Designing a nanobody against a HigA antidote protein

The target, a HigA family addiction module antidote protein from Bacteroidota: MKKLRNISPGEVLQEEFLKPLNISQAKISKELGITPTRISEIINGNRRISADTAVRLSAFFGNSPKFWLGLQNDYEIENELIKNSFDLKQINRLKIGDFIKF

The starting binder, a nanobody: QVQLVESGGGLVQAGGSLRLSCAASGRTDSINTIGWFRQAPGKEREIVGAIKWQIGITYYADSVRGRVTISRDYAQNTVYLQMNSLKPEDTAVYYCAAEVRFSRKWPKSPEDYGYWGQGTQVTVSS

Here is the predicted structure of the unmutated complex.
Amino acid sequence: MKKLRNISPGEVLQEEFLKPLNISQAKISKELGITPTRISEIINGNRRISADTAVRLSAFFGNSPKFWLGLQNDYEIENELIKNSFDLKQINRLKIGDFIKF
Amino acid sequence: QVQLVESGGGLVQAGGSLRLSCAASGRTDSINTIGWFRQAPGKEREIVGAIKWQIGITYYADSVRGRVTISRDYAQNTVYLQMNSLKPEDTAVYYCAAEVRFSRKWPKSPEDYGYWGQGTQVTVSS
Repeated sequence: MKKLRNISPGEVLQEEFLKPLNISQAKISKELGITPTRISEIINGNRRISADTAVRLSAFFGNSPKFWLGLQNDYEIENELIKNSFDLKQINRLKIGDFIKF
Repeated sequence: QVQLVESGGGLVQAGGSLRLSCAASGRTDSINTIGWFRQAPGKEREIVGAIKWQIGITYYADSVRGRVTISRDYAQNTVYLQMNSLKPEDTAVYYCAAEVRFSRKWPKSPEDYGYWGQGTQVTVSS
């Protein structure tokens, strides 16, 4: 079973929103009141989607800010799991049941 | 973490119309695509059409093109399948399904969808 590539929120914005709706980066930059540089950095994966950006995107597209923040969270979590897999294996799972038995 | 419930199935005369509903609950903000599938007796599930949940763009299979319309009410977490000019060969169990993974292509196979409703029977009499 092949593992899916970790897709950035910026790639989702470009491929699932801008391209299908025929919206340029210049147009969305103007509509959101965000510089074209900031938009291009998000699309290229070099800038995270902040809560401020998520709310602006949601106001424009009519969807939930939690959609954008969820994409960002999932992206960052997957990257951390890949980046720090050895260190994470060193962490012992807390055994909640041991605390409750007494 | 998405639950789907279809409704609106029933018996209808050939040439008639029927509107199916798919109510989504749970983590609905994560949905990319809602698809409508059907399964006639003895056949495989086949796509009827799909909607990109976040932007409302639709896809329709060739076998139903021009006879069905998919729409959504984003605020009510509901997708509709309007079927017109129904034929006896449209008789099937109809399912809605949700894809939460992102793809640049329309998910057209049942394997692309992770969450499924229980289905609603549509019977078209001649």

The site is mostly helical. It includes the target's hydrophobic V12, F17, P20, L21, F67 and L71, acidic E11, E15 and E16, and basic K66, with loops supplying R5 to I7 and G62 to S64. Numbering is sequential along each chain, not by an antibody scheme.

Every structure and outcome here is a model's prediction, not a laboratory measurement. Each step edits the baseline, the best design so far, and is compared with it.

Problem: The binder's I55, in CDR2, rests on the target's F17 and L21, while its K105, in CDR3, has no stable partner. What do I55->V and K105->E do together?

Solution: Predicted affinity is lower, and the model cannot place the binder reliably. A shorter hydrophobic side chain or the reversed charge could be responsible.

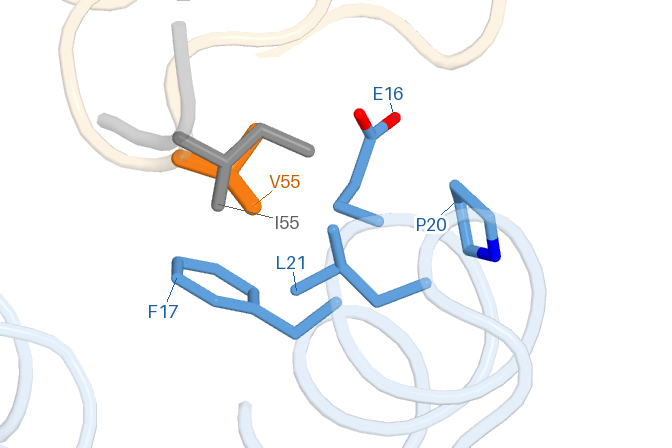
I55->V beside the target's F17 and L21, with the old side chain gray, the new one orange and target residues blue. Each close-up shows one of several predicted models, with close polar atoms joined by dashes; a bond that most other predictions lack is treated as absent in the text.

Problem: What if I55->T alone alters that contact with F17 and L21?

Solution: Predicted binding is about the same. Threonine keeps the target's F17 but loses L21, suggesting that the L21 contact is dispensable.

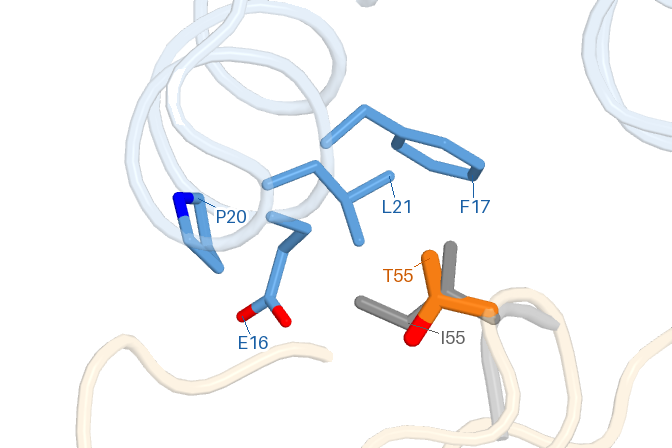
I55->T beside the target's F17 and L21.

Problem: The binder's D29, in CDR1, lies against the target's K66. How does D29->S fare?

Solution: The modelled interaction holds level. Serine still meets K66, so the negative charge apparently adds little.

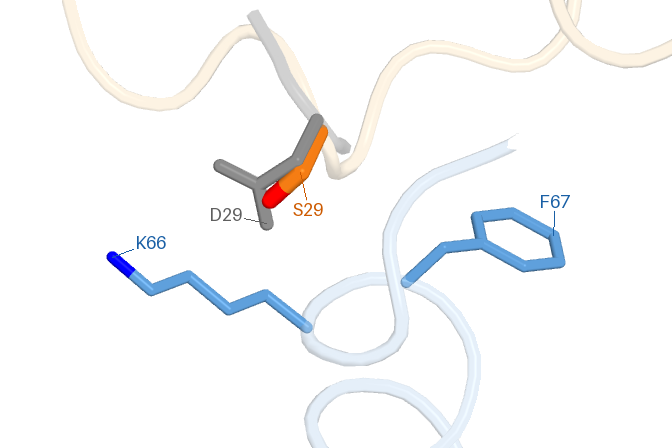
D29->S near the target's K66 and F67.

Problem: In CDR3, the binder's R101 leans on the target's L4. Does R101->N matter?

Solution: By the model, it makes no real difference. The shorter asparagine gives up L4, probably a peripheral contact.

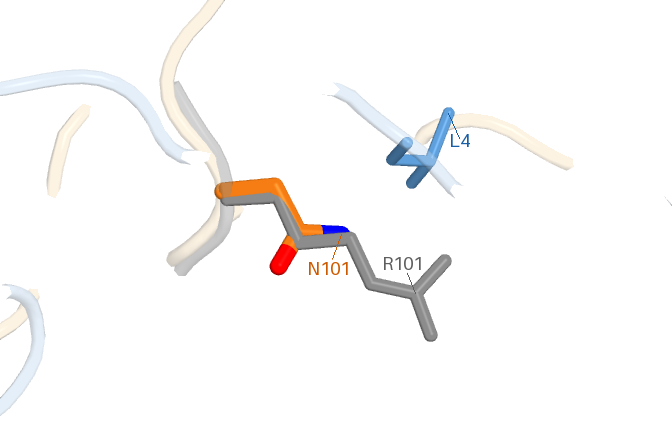
R101->N near the target's L4.

Problem: The binder's R27, in CDR1, forms a salt bridge with the target's D74. What follows from R27->Q?

Solution: Predicted affinity stays put, although neutral glutamine finds no lasting partner. Water may compete well for this bridge, leaving it worth little.

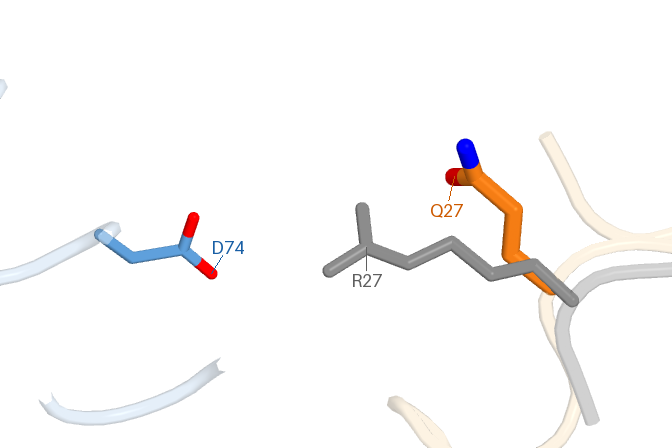
R27->Q near the target's D74.

Problem: The binder's R104, in CDR3, pairs with the target's E11 and touches E15, but sits near the like-charged R5. What about R104->S?

Solution: The edit is computed to be neutral. Serine only grazes E16, and the binder's F102 loses its E16 contact. Shedding attraction and repulsion together may balance out.

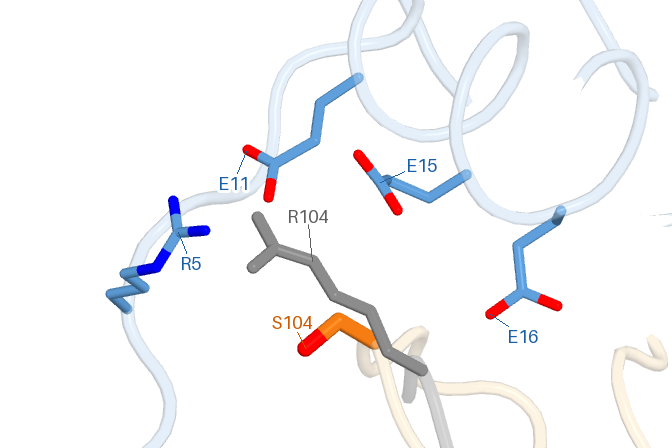
R104->S among the target's R5, E11, E15 and E16.

Problem: The binder's S103, in CDR3, just brushes the target's E16. What does S103->K bring?

Solution: Binding is predicted to be unchanged. Lysine also only skims E16, and no salt bridge forms despite the opposite charges.

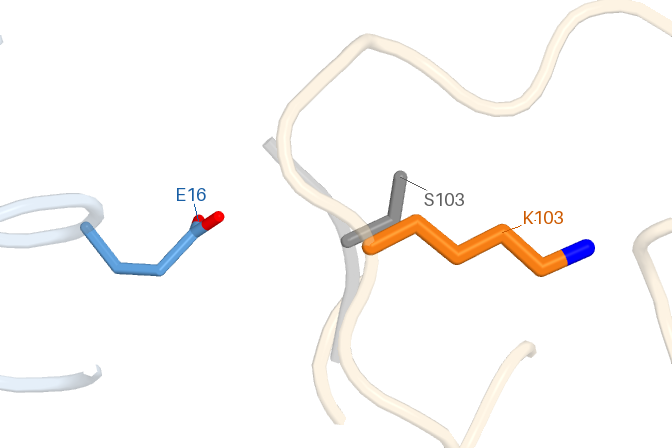
S103->K near the target's E16.

Problem: The binder's R101 meets L4, and its R104 lies by R5, E11 and E15. What if R101->I and R104->K come together?

Solution: The design is about as likely to bind, by the model. Neither replacement holds on to the target, further evidence that both arginines are optional.

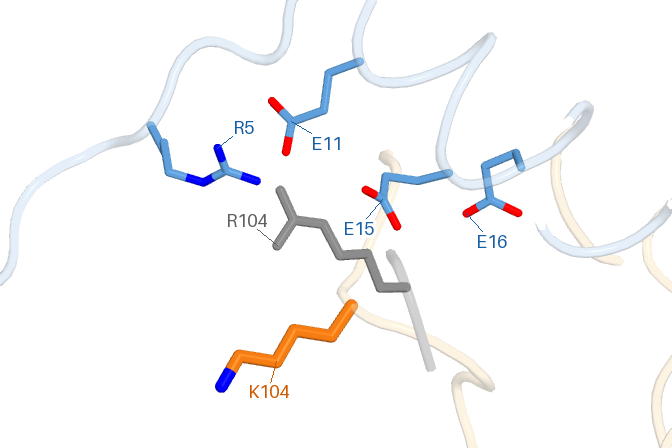
R104->K among the target's R5, E11, E15 and E16.

Problem: The binder's Q54, in CDR2, lies against the target's F17 and F67 and hydrogen-bonds to N63. How does Q54->I compare?

Solution: It is predicted to impair binding, and no dependable arrangement emerges. Isoleucine's branched side chain cannot make that hydrogen bond and may fit poorly between the rings.

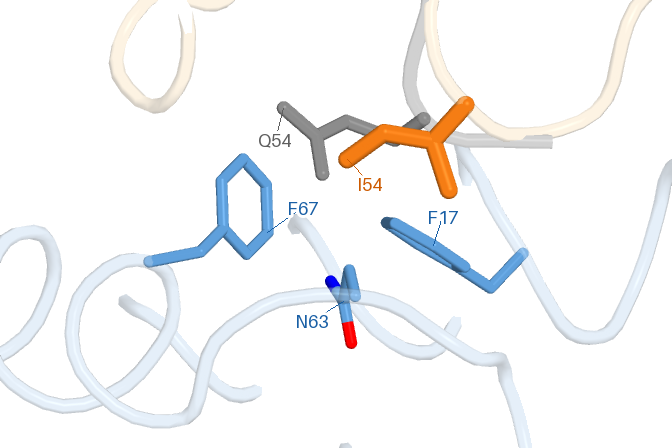
Q54->I beside the target's F17, N63 and F67.

Problem: The binder's K52, in CDR2, forms a salt bridge with E16, while Q54 meets F17, N63 and F67. What happens with K52->R and Q54->R?

Solution: The modelled interaction gets far weaker, and the binder's placement becomes uncertain. Arginine's bulk and charge may be awkward beside the aromatic rings, but the two edits cannot be separated.

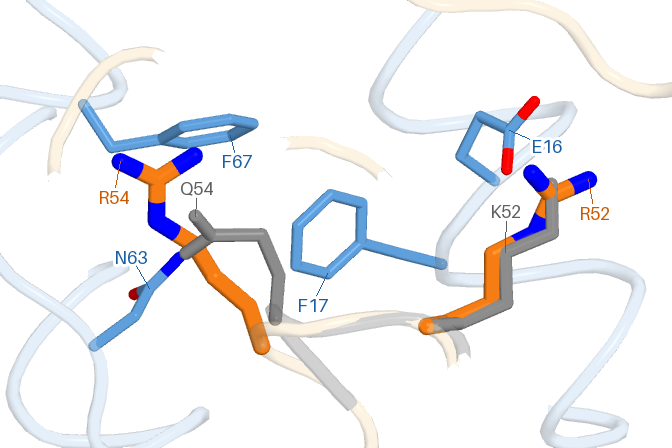
Q54->R and K52->R, laid onto the baseline's pose, near the target's E16, F17, N63 and F67.

Problem: The binder's F102, in CDR3, contacts the target's V12, E16, F67 and L71. What is the effect of F102->Q?

Solution: The design is less likely to bind, by the model, which settles on no clear pose. A flexible, polar side chain probably covers this largely hydrophobic surface poorly.

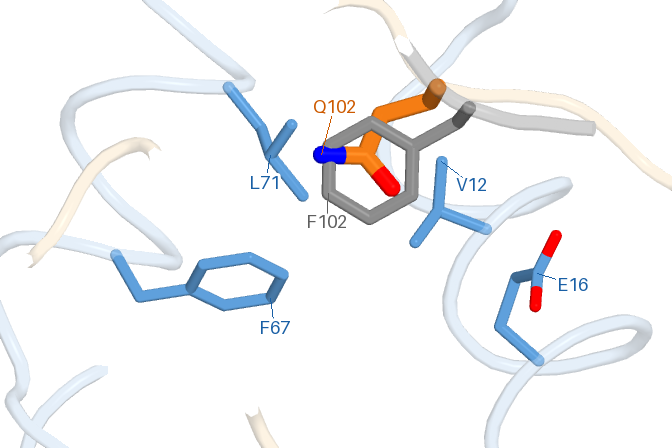
F102->Q among the target's V12, E16, F67 and L71.

Problem: Back at the binder's R101, against L4, what does R101->K do?

Solution: Predicted affinity hardly moves. Lysine lets go of L4, while the neighboring F102 picks up E11 and E15. The starting design is still the baseline.

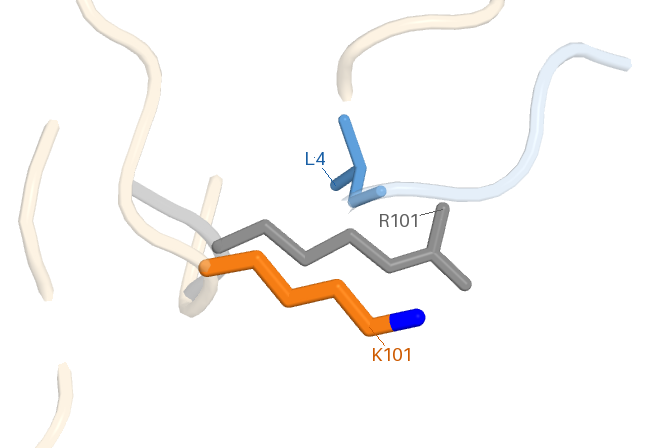
R101->K near the target's L4.

Problem: The binder's N32, in CDR1, makes only glancing contact with the target's E16. What comes of N32->H?

Solution: Predicted affinity is much higher, and this becomes the baseline. Histidine hydrogen-bonds to E16 and lies against both E16 and F67, while the binder's F102 gains E15. The ring likely fills space that asparagine leaves open.

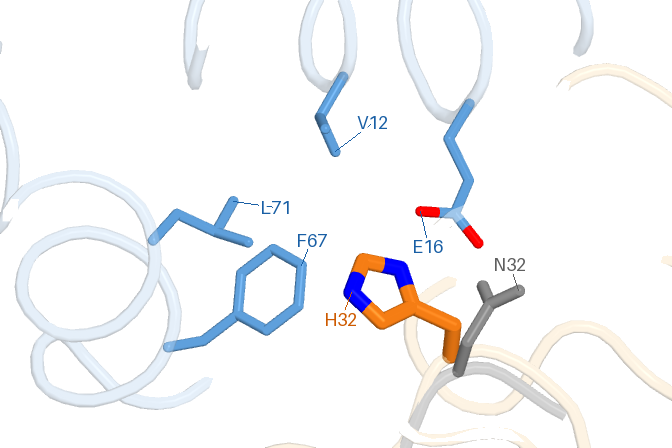
N32->H among the target's V12, E16, F67 and L71.

Problem: The binder's D29 now skims S64, K66 and F67, and H32 engages E16 and F67. What do D29->Y and H32->F do?

Solution: The modelled interaction gets stronger, and both edits carry forward. Y29 lies along K66. F32 gives up the hydrogen bond but contacts V12, E16, F67 and L71, with the binder's F102 now at I7, V12 and E15. More buried hydrophobic surface is a plausible reason, though neither edit can claim it alone.

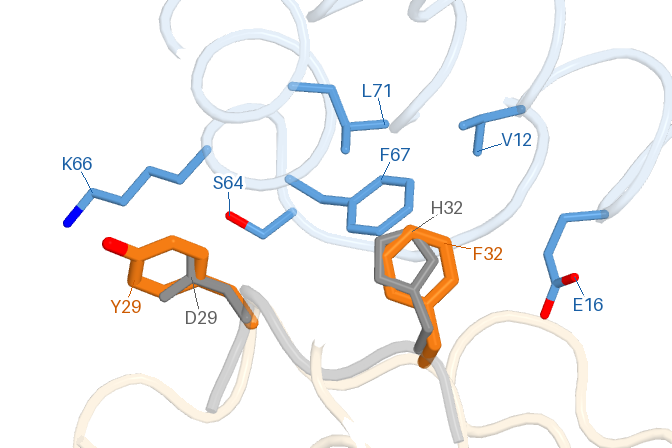
H32->F and D29->Y near the target's V12, E16, K66, F67 and L71.

Problem: With the binder's Y29 on K66 and F32 on V12, E16, F67 and L71, how do Y29->T and F32->S fare?

Solution: The pair is computed to be strongly unfavorable. T29 meets S64 instead, and S32 has no stable contact. The binder's F102 trades I7 and E15 for F67 and L71, and R104 loses a salt bridge to E15. One ring at 102 apparently cannot cover both patches.

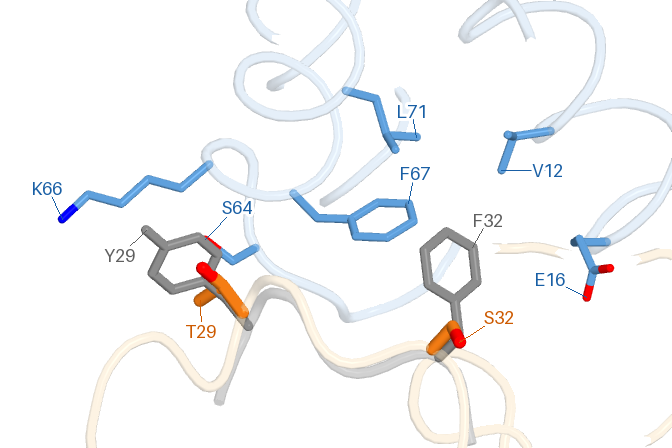
F32->S and Y29->T near the target's V12, S64, K66, F67 and L71.

Problem: The baseline's F102 touches the target's I7, V12 and E15. What about F102->W?

Solution: It is predicted to improve binding and joins the baseline. Tryptophan keeps those contacts, adds E11 and E16, and hydrogen-bonds to E16. The binder's F32 loses E16 and R104 loses E15, but a broader ring with an NH donor seems to suit this mixed hydrophobic and acidic surface.

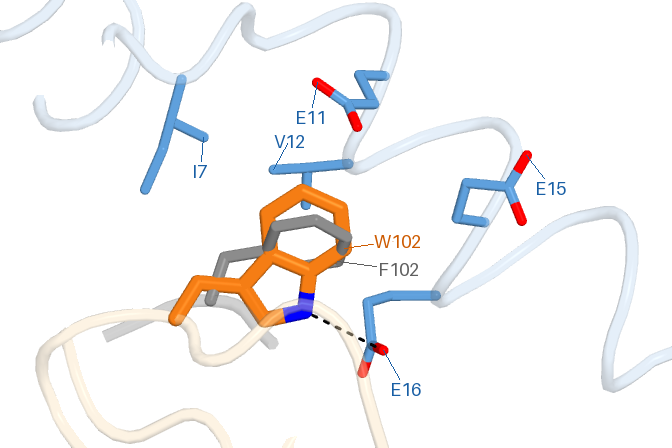
F102->W among the target's I7, E11, V12, E15 and E16.

Problem: The binder's W102 spans I7, E11, V12, E15 and E16, with a hydrogen bond to the last. How does W102->H compare?

Solution: Predicted affinity is lower. Histidine keeps the hydrogen bond, I7 and V12, but misses E11 and E15. The binder's F32 regains E16, while K52 lies less closely against it. The hydrogen bond alone apparently cannot replace a broad ring.

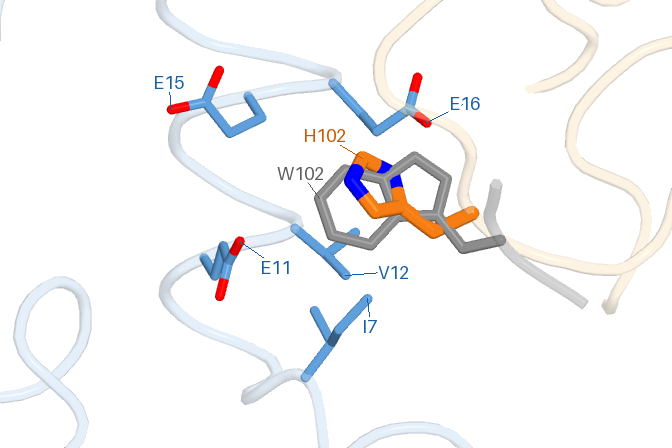
W102->H among the target's I7, E11, V12, E15 and E16.

Problem: The binder's F32 sits against V12, F67 and L71. What does F32->Y change?

Solution: The modelled interaction gets weaker. Tyrosine retains only F67, perhaps because its hydroxyl makes it too long and polar at the tip to settle against V12 and L71.

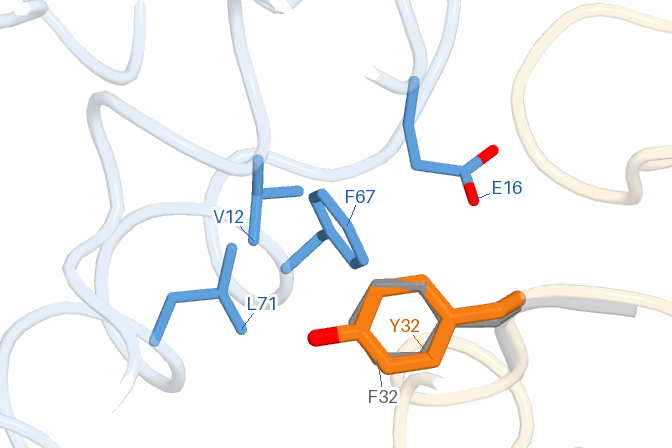
F32->Y among the target's V12, E16, F67 and L71.

Problem: The binder's I55 now touches F17, P20 and L21, and W102 covers I7, E11, V12, E15 and E16. What follows from I55->N with W102->M?

Solution: The design is far less likely to bind, by the model. N55 abandons its hydrophobic partners for a hydrogen bond to the backbone of E16. M102 keeps tryptophan's neighbors but not its hydrogen bond. Again F32 regains E16 as K52 loosens against it. Losing the F17 contact, the indole or both could explain the drop.

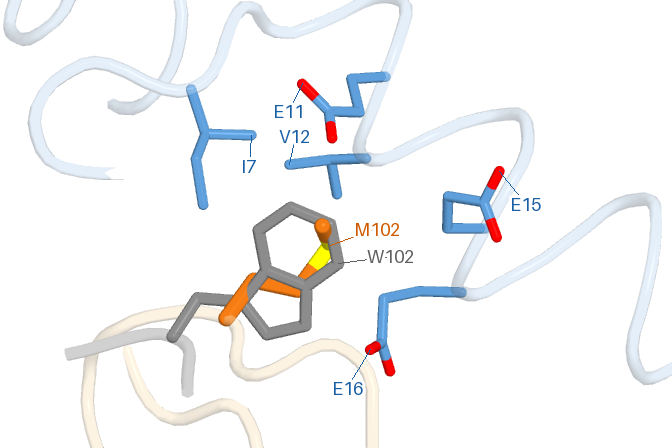
W102->M among the target's I7, E11, V12, E15 and E16.

The best design carries D29->Y, N32->F and F102->W. It has a confidently modelled interface and much higher predicted affinity than the start.

Its sequence: QVQLVESGGGLVQAGGSLRLSCAASGRTYSIFTIGWFRQAPGKEREIVGAIKWQIGITYYADSVRGRVTISRDYAQNTVYLQMNSLKPEDTAVYYCAAEVRWSRKWPKSPEDYGYWGQGTQVTVSS

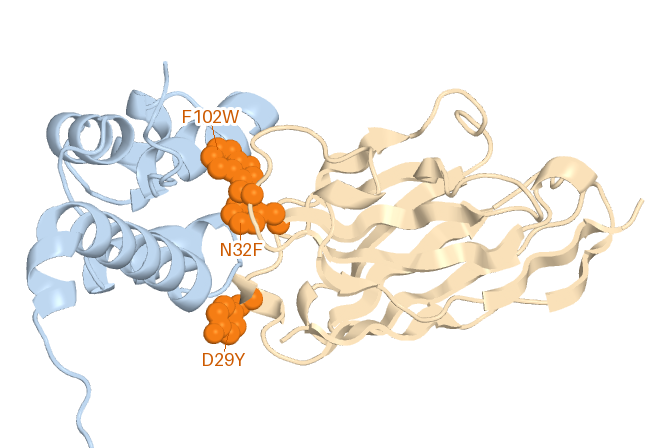
The final complex, with the target pale blue, the binder pale orange and side chains that differ from the start as orange spheres.

The predictions favor two rings on neighboring patches of this target. Binder position 32 suits phenylalanine against V12, F67 and L71, with histidine also preferred to asparagine. Position 102 suits tryptophan, covering I7, V12 and the nearby glutamates while hydrogen-bonding to E16. Tyrosine at 29 lies on K66, though its own contribution is not isolated.

In CDR2, the predictions favor keeping Q54 for F17, F67 and N63, and a side chain at 55 that reaches F17, such as isoleucine or threonine. The binder's K52 bridge to E16, I57 on P20 and framework Y74 at N63 and S64 persist, but none is tested alone. Positions 27, 101, 103 and 104 look tolerant in the starting design.

They argue against tyrosine at 32, glutamine or histidine at 102, and isoleucine at 54. Serine at 32, arginine at 52 and 54, valine or asparagine at 55, methionine at 102, threonine at 29 and glutamate at 105 appear only in unfavorable pairs, so each is suspect rather than ruled out.